# Reading the interface between a minibinder and IsdG

Our starting design is a 71-residue helical minibinder that rests mainly its second and third helices against IsdG, a heme-degrading monooxygenase from Bacillales.

Target sequence: MIVVQNKFQTKKGFGEKMGAAFTKNDLETFKGFIRVEVLLTQGVEETDELSVNMYWEDKESFETWRNSDSFKKSHARPAEGSSEAKTESPIISNKISIFDVVAVKEGAVTK

Starting design: QSRRERLRRILEAIIETFRRRGEEELVEIFQEVLYEFDNDKVDFDYVEMFLQIFADNGFMVVREVLRRFSQ

In silico complex, binder last:
């Protein structure tokens, strides 16, 4: 099981609004998709920090979905890591990380 | 046929589709970006990045609209 995380910095208020919408994606029917989890970081004052965690059975399942619909993008590339958008922009920046889930411990109380 | 007109039409098509589905939170999100684009607060590359982020996070409406306008 892997987690594909997209961690966003957004202008204040936009991350909360974006986070509320991010579970409305269309992934639930794709083979190997497990769930999406959306986290808003507490204690951030000037901006919002939002983490979108996609859980996949394995990297192959995620890559199959990612490559399942090819289209030619415009020539423009995202400016990730080369320069950041202004702090008043809806999305200021994002960082993608891929994790192996190496261990899980469940609580004693079932929800 | 300008790049600006193309991106505005993409944003408007996305907004209209989410409105028809009753997804008001998504409507508001994309309307804010359209407003900022129309007021030159974000550039063309920013809007394209914004659209790609949603396409890459499983919003198939966005992927389909981008494909439709990529011809």

The binder's Ile29, Phe50, Ile53 and Phe54 cover a hydrophobic surface that includes the target's Phe8, Phe14, Met18, Phe22 and Ile91. Binder glutamates pair with target Lys11, Lys17 and Lys24, and the backbone around binder Gly58 hydrogen-bonds to target Asn25 and Asp26. Nothing here is measured in a lab: structures and outcomes alike are computed.

## Round 1

Are glutamate 36 to aspartate and methionine 49 to arginine together predicted to raise affinity, lower it or leave it alone? They leave it about the same. The shorter Asp36 loses the salt bridge to target Lys11, while Arg49 gains a hydrogen bond to target Asn94. These may offset each other, and the starting design remains the current lead.

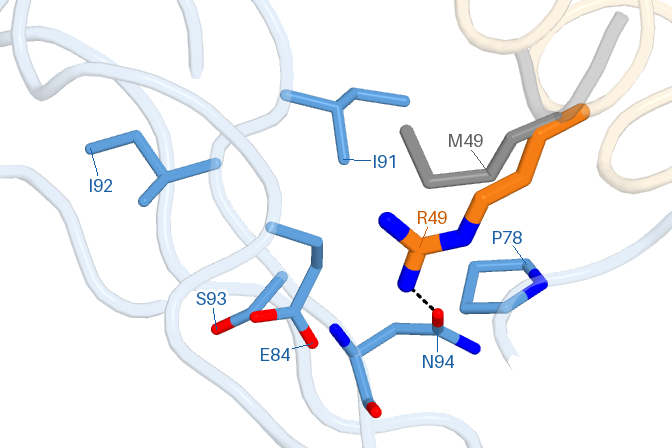
Methionine 49 (gray, old) to arginine (orange, new), with target Ile91, Ser93 and Asn94 in blue. Only one of the repeated predictions is pictured each time, with dashes for its possible hydrogen bonds; only those that persist from model to model count as bonds in the text.

## Round 2

Is arginine 67 to leucine expected to bind worse? No, about equally. Both side chains only graze the target loop around Phe71, so there is probably little to lose. The lead stands.

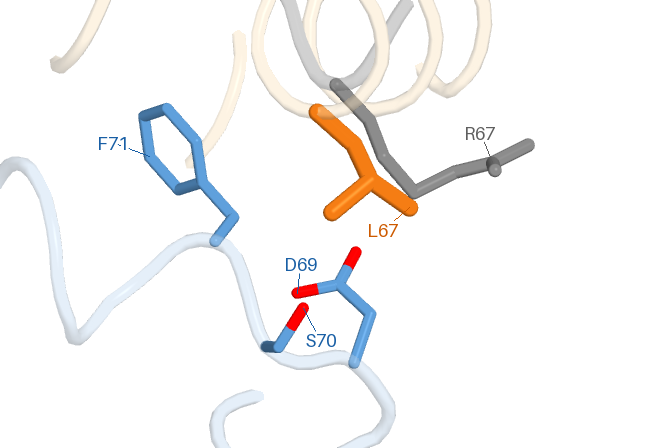
Arginine 67 to leucine, beside target Asp69, Ser70 and Phe71.

## Round 3

Would you say valine 33 to tyrosine is a predicted improvement? No, a step backward. Val33, in helix 2, rests against target Pro90, where a large ring may not fit. The variant cannot be placed reliably, so crowding is only an inference.

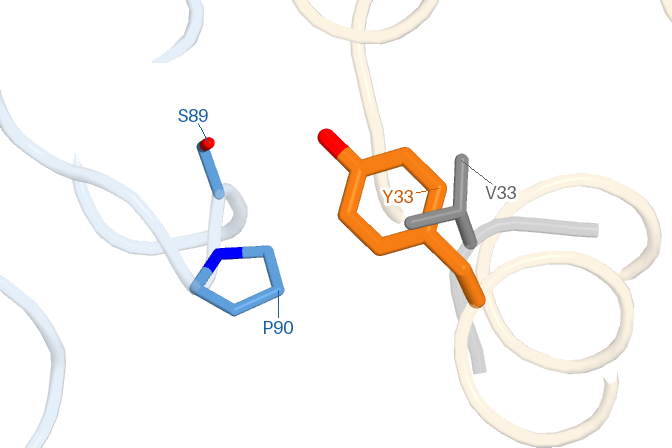
Valine 33 to tyrosine, near target Ser89 and Pro90.

## Round 4

Can leucine 26 to glycine with phenylalanine 54 to proline out-bind the current lead? No, it is predicted to fall far short. The original residues cover target Ala21, Met18 and Phe22, and the variant has no dependable pose. Both swaps remove hydrophobic bulk and tend to destabilize helices, so either could be responsible.

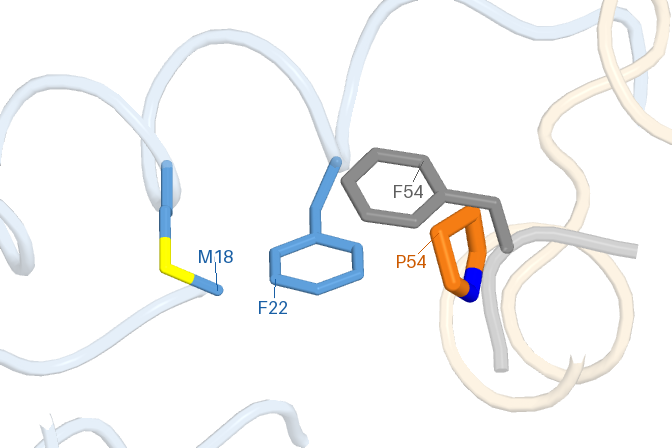
Phenylalanine 54 to proline, with target Met18 and Phe22.

## Round 5

How would you classify aspartate 56 to tyrosine with glycine 58 to leucine? Strongly affinity-reducing, by prediction. Asp56 only brushes target Met54 and Trp65, but Gly58 bonds backbone to backbone with target Asp26. The variant's placement is uncertain. Its loop may need glycine's flexibility, though the tyrosine could also contribute.

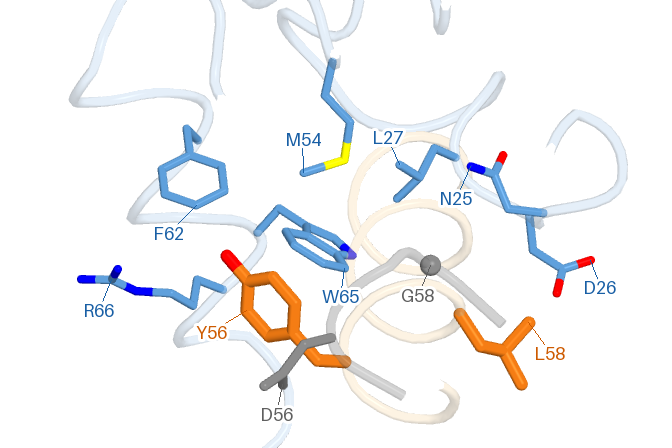
Glycine 58 to leucine and aspartate 56 to tyrosine, overlaid on the earlier pose near target Asp26, Met54 and Trp65.

## Round 6

Should we expect weaker binding from phenylalanine 50 to tyrosine with phenylalanine 54 to leucine? Yes, far weaker. In helix 3, Phe50 meets target Phe14 and Ile91, and Phe54 meets target Met18 and Phe22. No trustworthy pose emerges, but burying a hydroxyl or losing a ring could each spoil this nonpolar fit.

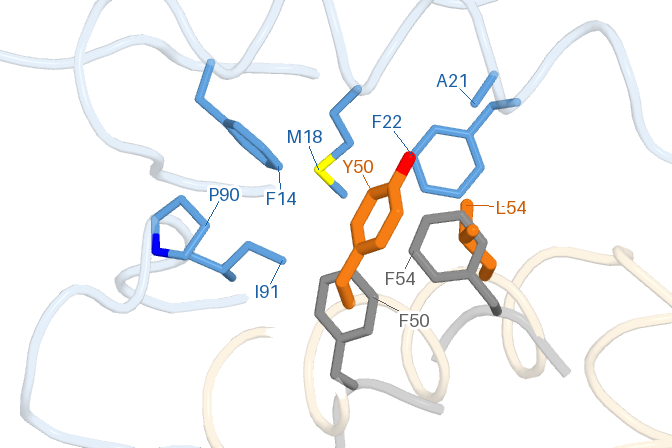
Phenylalanine 50 to tyrosine and phenylalanine 54 to leucine, among target Phe14, Met18, Phe22 and Ile91.

## Round 7

Is arginine 67 to glutamate predicted to improve on the current lead? Yes, it is an improvement. Where arginine hardly reached the target from helix 4, Glu67 hydrogen-bonds to target Ser70. Binder Gln52 also gains a hydrogen bond to target Asp69, although binder Asp56 now lies near that same negative charge. The new bonds may outweigh the repulsion, and Glu67 is carried forward.

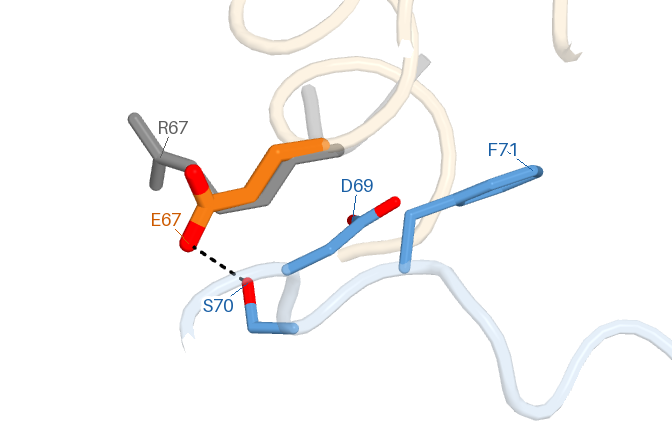
Arginine 67 to glutamate, beside target Asp69, Ser70 and Phe71.

## Round 8

Can methionine 49 to tryptophan beat the lead's predicted binding? Yes, it can. Met49 has no consistent partner, whereas Trp49 reaches from helix 3 to target Arg77, Pro78, Ile91 and Ser93. Its broad ring plausibly covers surface that methionine leaves unused. Binder Phe54 loses contact with target Met18, but Trp49 joins the lead.

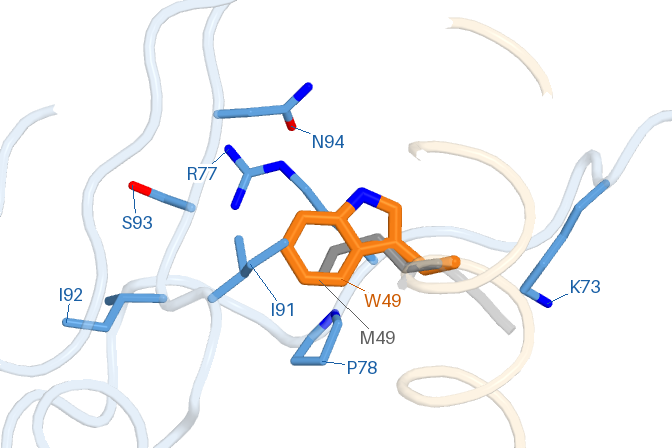
Methionine 49 to tryptophan, with target Arg77, Pro78, Ile91 and Ser93.

## Round 9

Do aspartate 45 to glycine and asparagine 57 to histidine enhance, reduce or preserve computed affinity? They enhance it. Position 45 scarcely meets the target either way. His57, at the end of helix 3, keeps asparagine's contact with target Phe22 and backbone bond to Asn25, and adds packing against the target's strand residues Asn6, Val52 and Met54. Histidine looks the likelier cause, but the swaps are not separated, and both are kept.

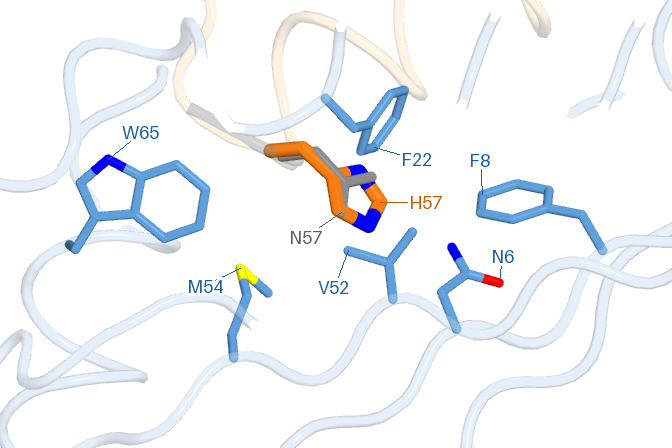
Asparagine 57 to histidine, among target Asn6, Phe22, Val52 and Met54.

## Round 10

Will glutamate 25 to glutamine bind worse? No, about equally, in the prediction. Neutral Gln25 gives up the salt bridge to target Lys24, which suggests this pairing is dispensable, perhaps because binder Glu23 also pairs with that lysine. The lead keeps Glu25.

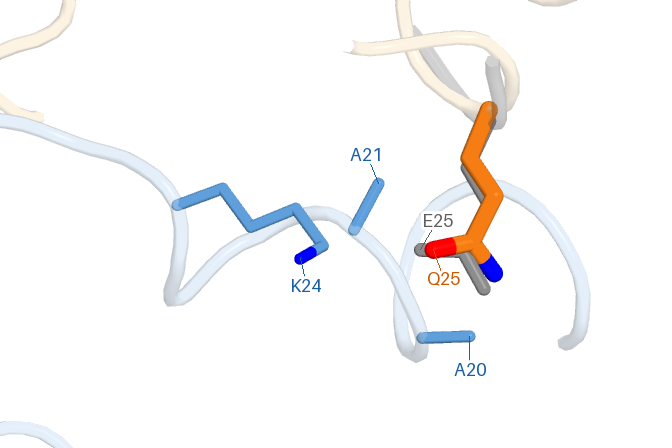
Glutamate 25 to glutamine, near target Ala20, Ala21 and Lys24.

## Round 11

Would you expect histidine 57 to valine to be an improvement? No, it is a large predicted step backward. Val57 retains target Phe22 and Asn25 but no longer reaches Asn6, Val52 or Met54. Binder Gln52 also loses its contacts, while a few others form elsewhere. A short, branched side chain seems a poor substitute for the ring.

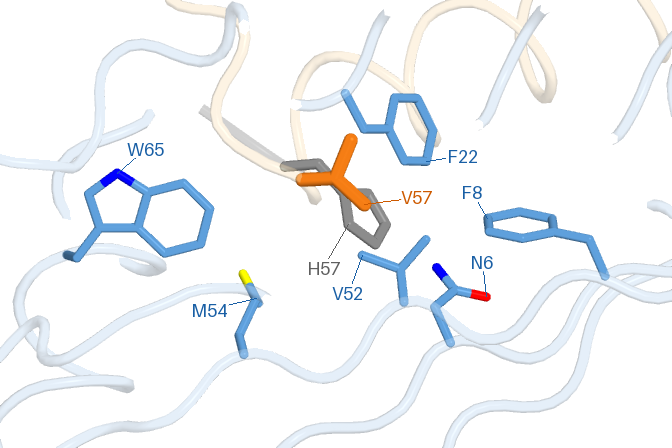
Histidine 57 to valine, among target Asn6, Phe22, Val52 and Met54.

## Round 12

Can tyrosine 46 to serine together with histidine 57 to valine out-bind the current lead? No, its modelled binding falls far short. Ser46 loses tyrosine's packing along target Ser89, Pro90 and Ile91, and its hydrogen bond to the Ile91 backbone. Val57 reaches more of the target this time, though still not Met54. Since valine alone is already very costly, we cannot tell serine's share.

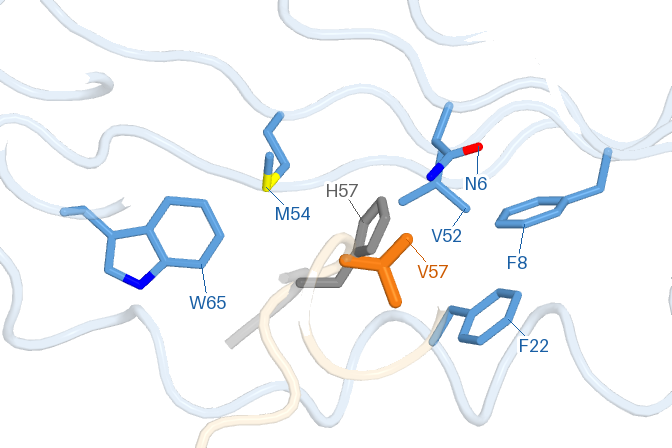
Histidine 57 to valine, with target Asn6, Phe8, Phe22 and Val52.

## Round 13

Where does glutamate 67 to lysine belong: enhancing, reducing or neutral? It reduces predicted affinity. In the current lead Glu67 sits near the like charge of target Asp69, yet Lys67 forms no salt bridge there and only skims target Ser70. The binder's own Ser70 loses contact with target Phe71. These contacts do not clearly explain the preference for glutamate.

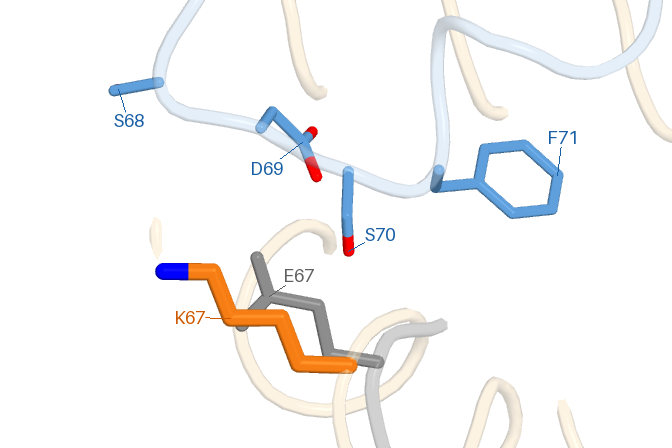
Glutamate 67 to lysine, beside target Asp69, Ser70 and Phe71.

## Round 14

Is tryptophan 49 to arginine predicted to bind worse? Yes, worse. Trp49 lies against target Arg77 and Ile91, while Arg49 makes only glancing contact with target Glu80, Ser83 and Asn94. A broad ring appears to serve this site better than the flexible chain of either arginine or methionine.

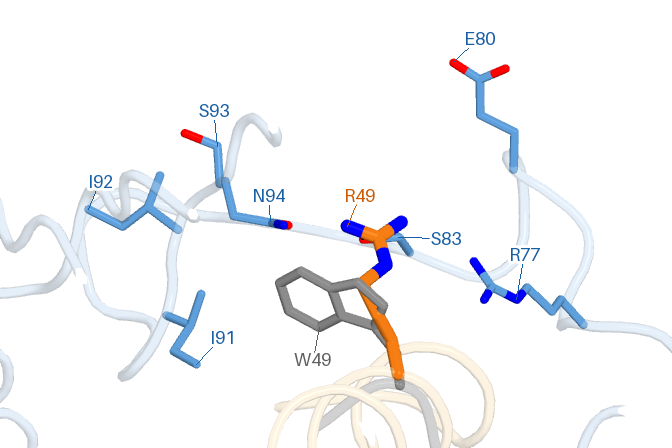
Tryptophan 49 to arginine, with target Arg77, Glu80, Ile91 and Asn94.

## Round 15

Can you tell me whether phenylalanine 50 to isoleucine with alanine 55 to leucine is a predicted advance? No, it is a setback. Ile50 keeps target Ile91 but loses Phe14, and position 55 stays marginal. Among other shifts, binder Asp56 loses its salt bridge to target Lys72. The missing ring is a plausible cause, though neither swap is tested alone.

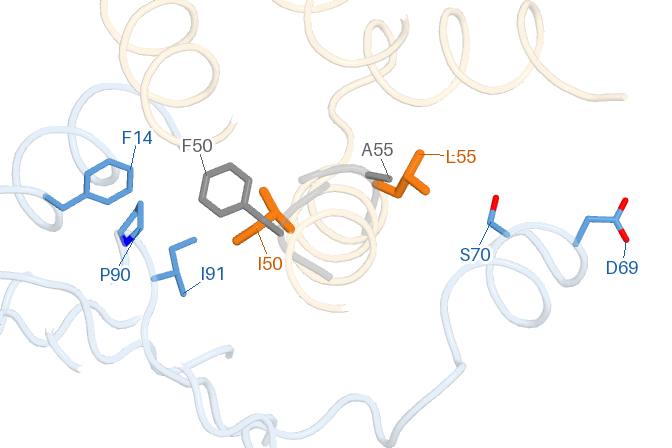
Phenylalanine 50 to isoleucine and alanine 55 to leucine, with target Phe14, Asp69 and Ile91.

## Round 16

Could glycine 58 to tryptophan bind more tightly than the lead? No, it is predicted to fall well short. Trp58 reaches target Phe30 and Trp65, but the backbone bond to target Asp26 disappears, and binder Phe50 parts from target Phe14. As with leucine, a bulky residue here may distort the loop.

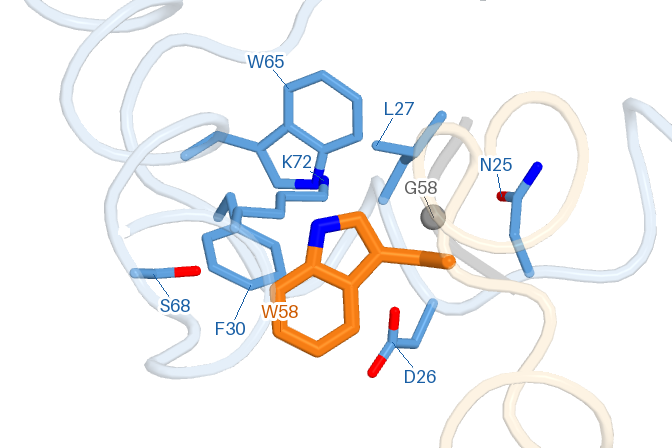
Glycine 58 to tryptophan, near target Asp26, Phe30 and Trp65.

## Round 17

Does aspartate 43 to tyrosine raise, lower or preserve expected affinity? It roughly preserves it. Neither residue at this loop position holds a steady contact with the target, which probably explains the indifference. The swap is not kept.

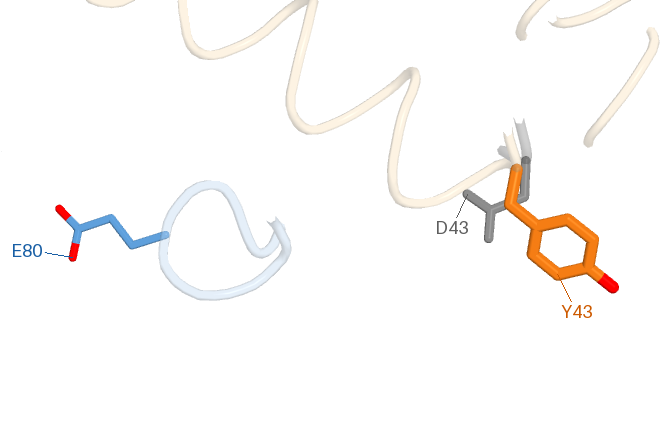
Aspartate 43 to tyrosine, with target Glu80.

## Round 18

Will isoleucine 29 to methionine with phenylalanine 59 to isoleucine bind worse? Yes, worse, as computed. Met29 retains target Phe14, Lys17 and Met18. Ile59 keeps target Asn25 but loses Phe22 and Lys24, and binder His57 loses its backbone bond to target Asn25. That points toward position 59 without isolating it.

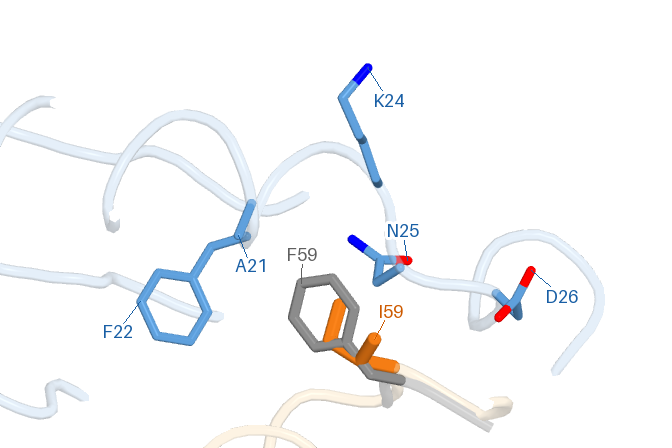
Phenylalanine 59 to isoleucine, near target Phe22, Lys24 and Asn25.

## What the target wants

The best design is the lead from round 9, combining arginine 67 to glutamate, methionine 49 to tryptophan, aspartate 45 to glycine and asparagine 57 to histidine. It is predicted to be far better than the start, with a confidently modelled interface.

Final design: QSRRERLRRILEAIIETFRRRGEEELVEIFQEVLYEFDNDKVDFGYVEWFLQIFADHGFMVVREVLERFSQ

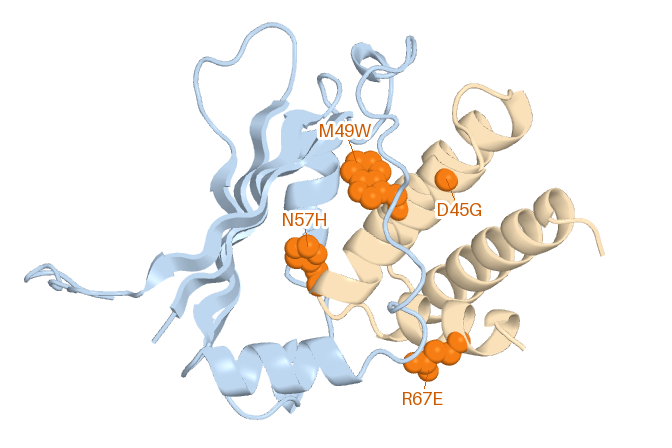
The final complex, with the target pale blue, the binder pale orange and the changed side chains as orange spheres.

The predictions favor a ring-rich binder face: tryptophan at 49 against target Arg77 and Ile91, and histidine at 57 reaching target Asn6, Val52 and Met54. They also favor keeping binder Tyr46, Phe50, Phe54 and Phe59 against the surface around target Phe14, Phe22 and Ile91, although that evidence comes from paired swaps.

Around this core they prefer a compact valine at binder position 33, glycine at 58 for the backbone bond to target Asp26, and glutamate at 67, for less obvious reasons. Binder glutamates complement the target's lysines, though the salt bridge from Glu25 appears expendable. The predictions argue against bulk at 33 or 58, valine at 57, lysine at 67, trading interface rings for smaller or more flexible side chains, and probably helix breakers at 26 or 54.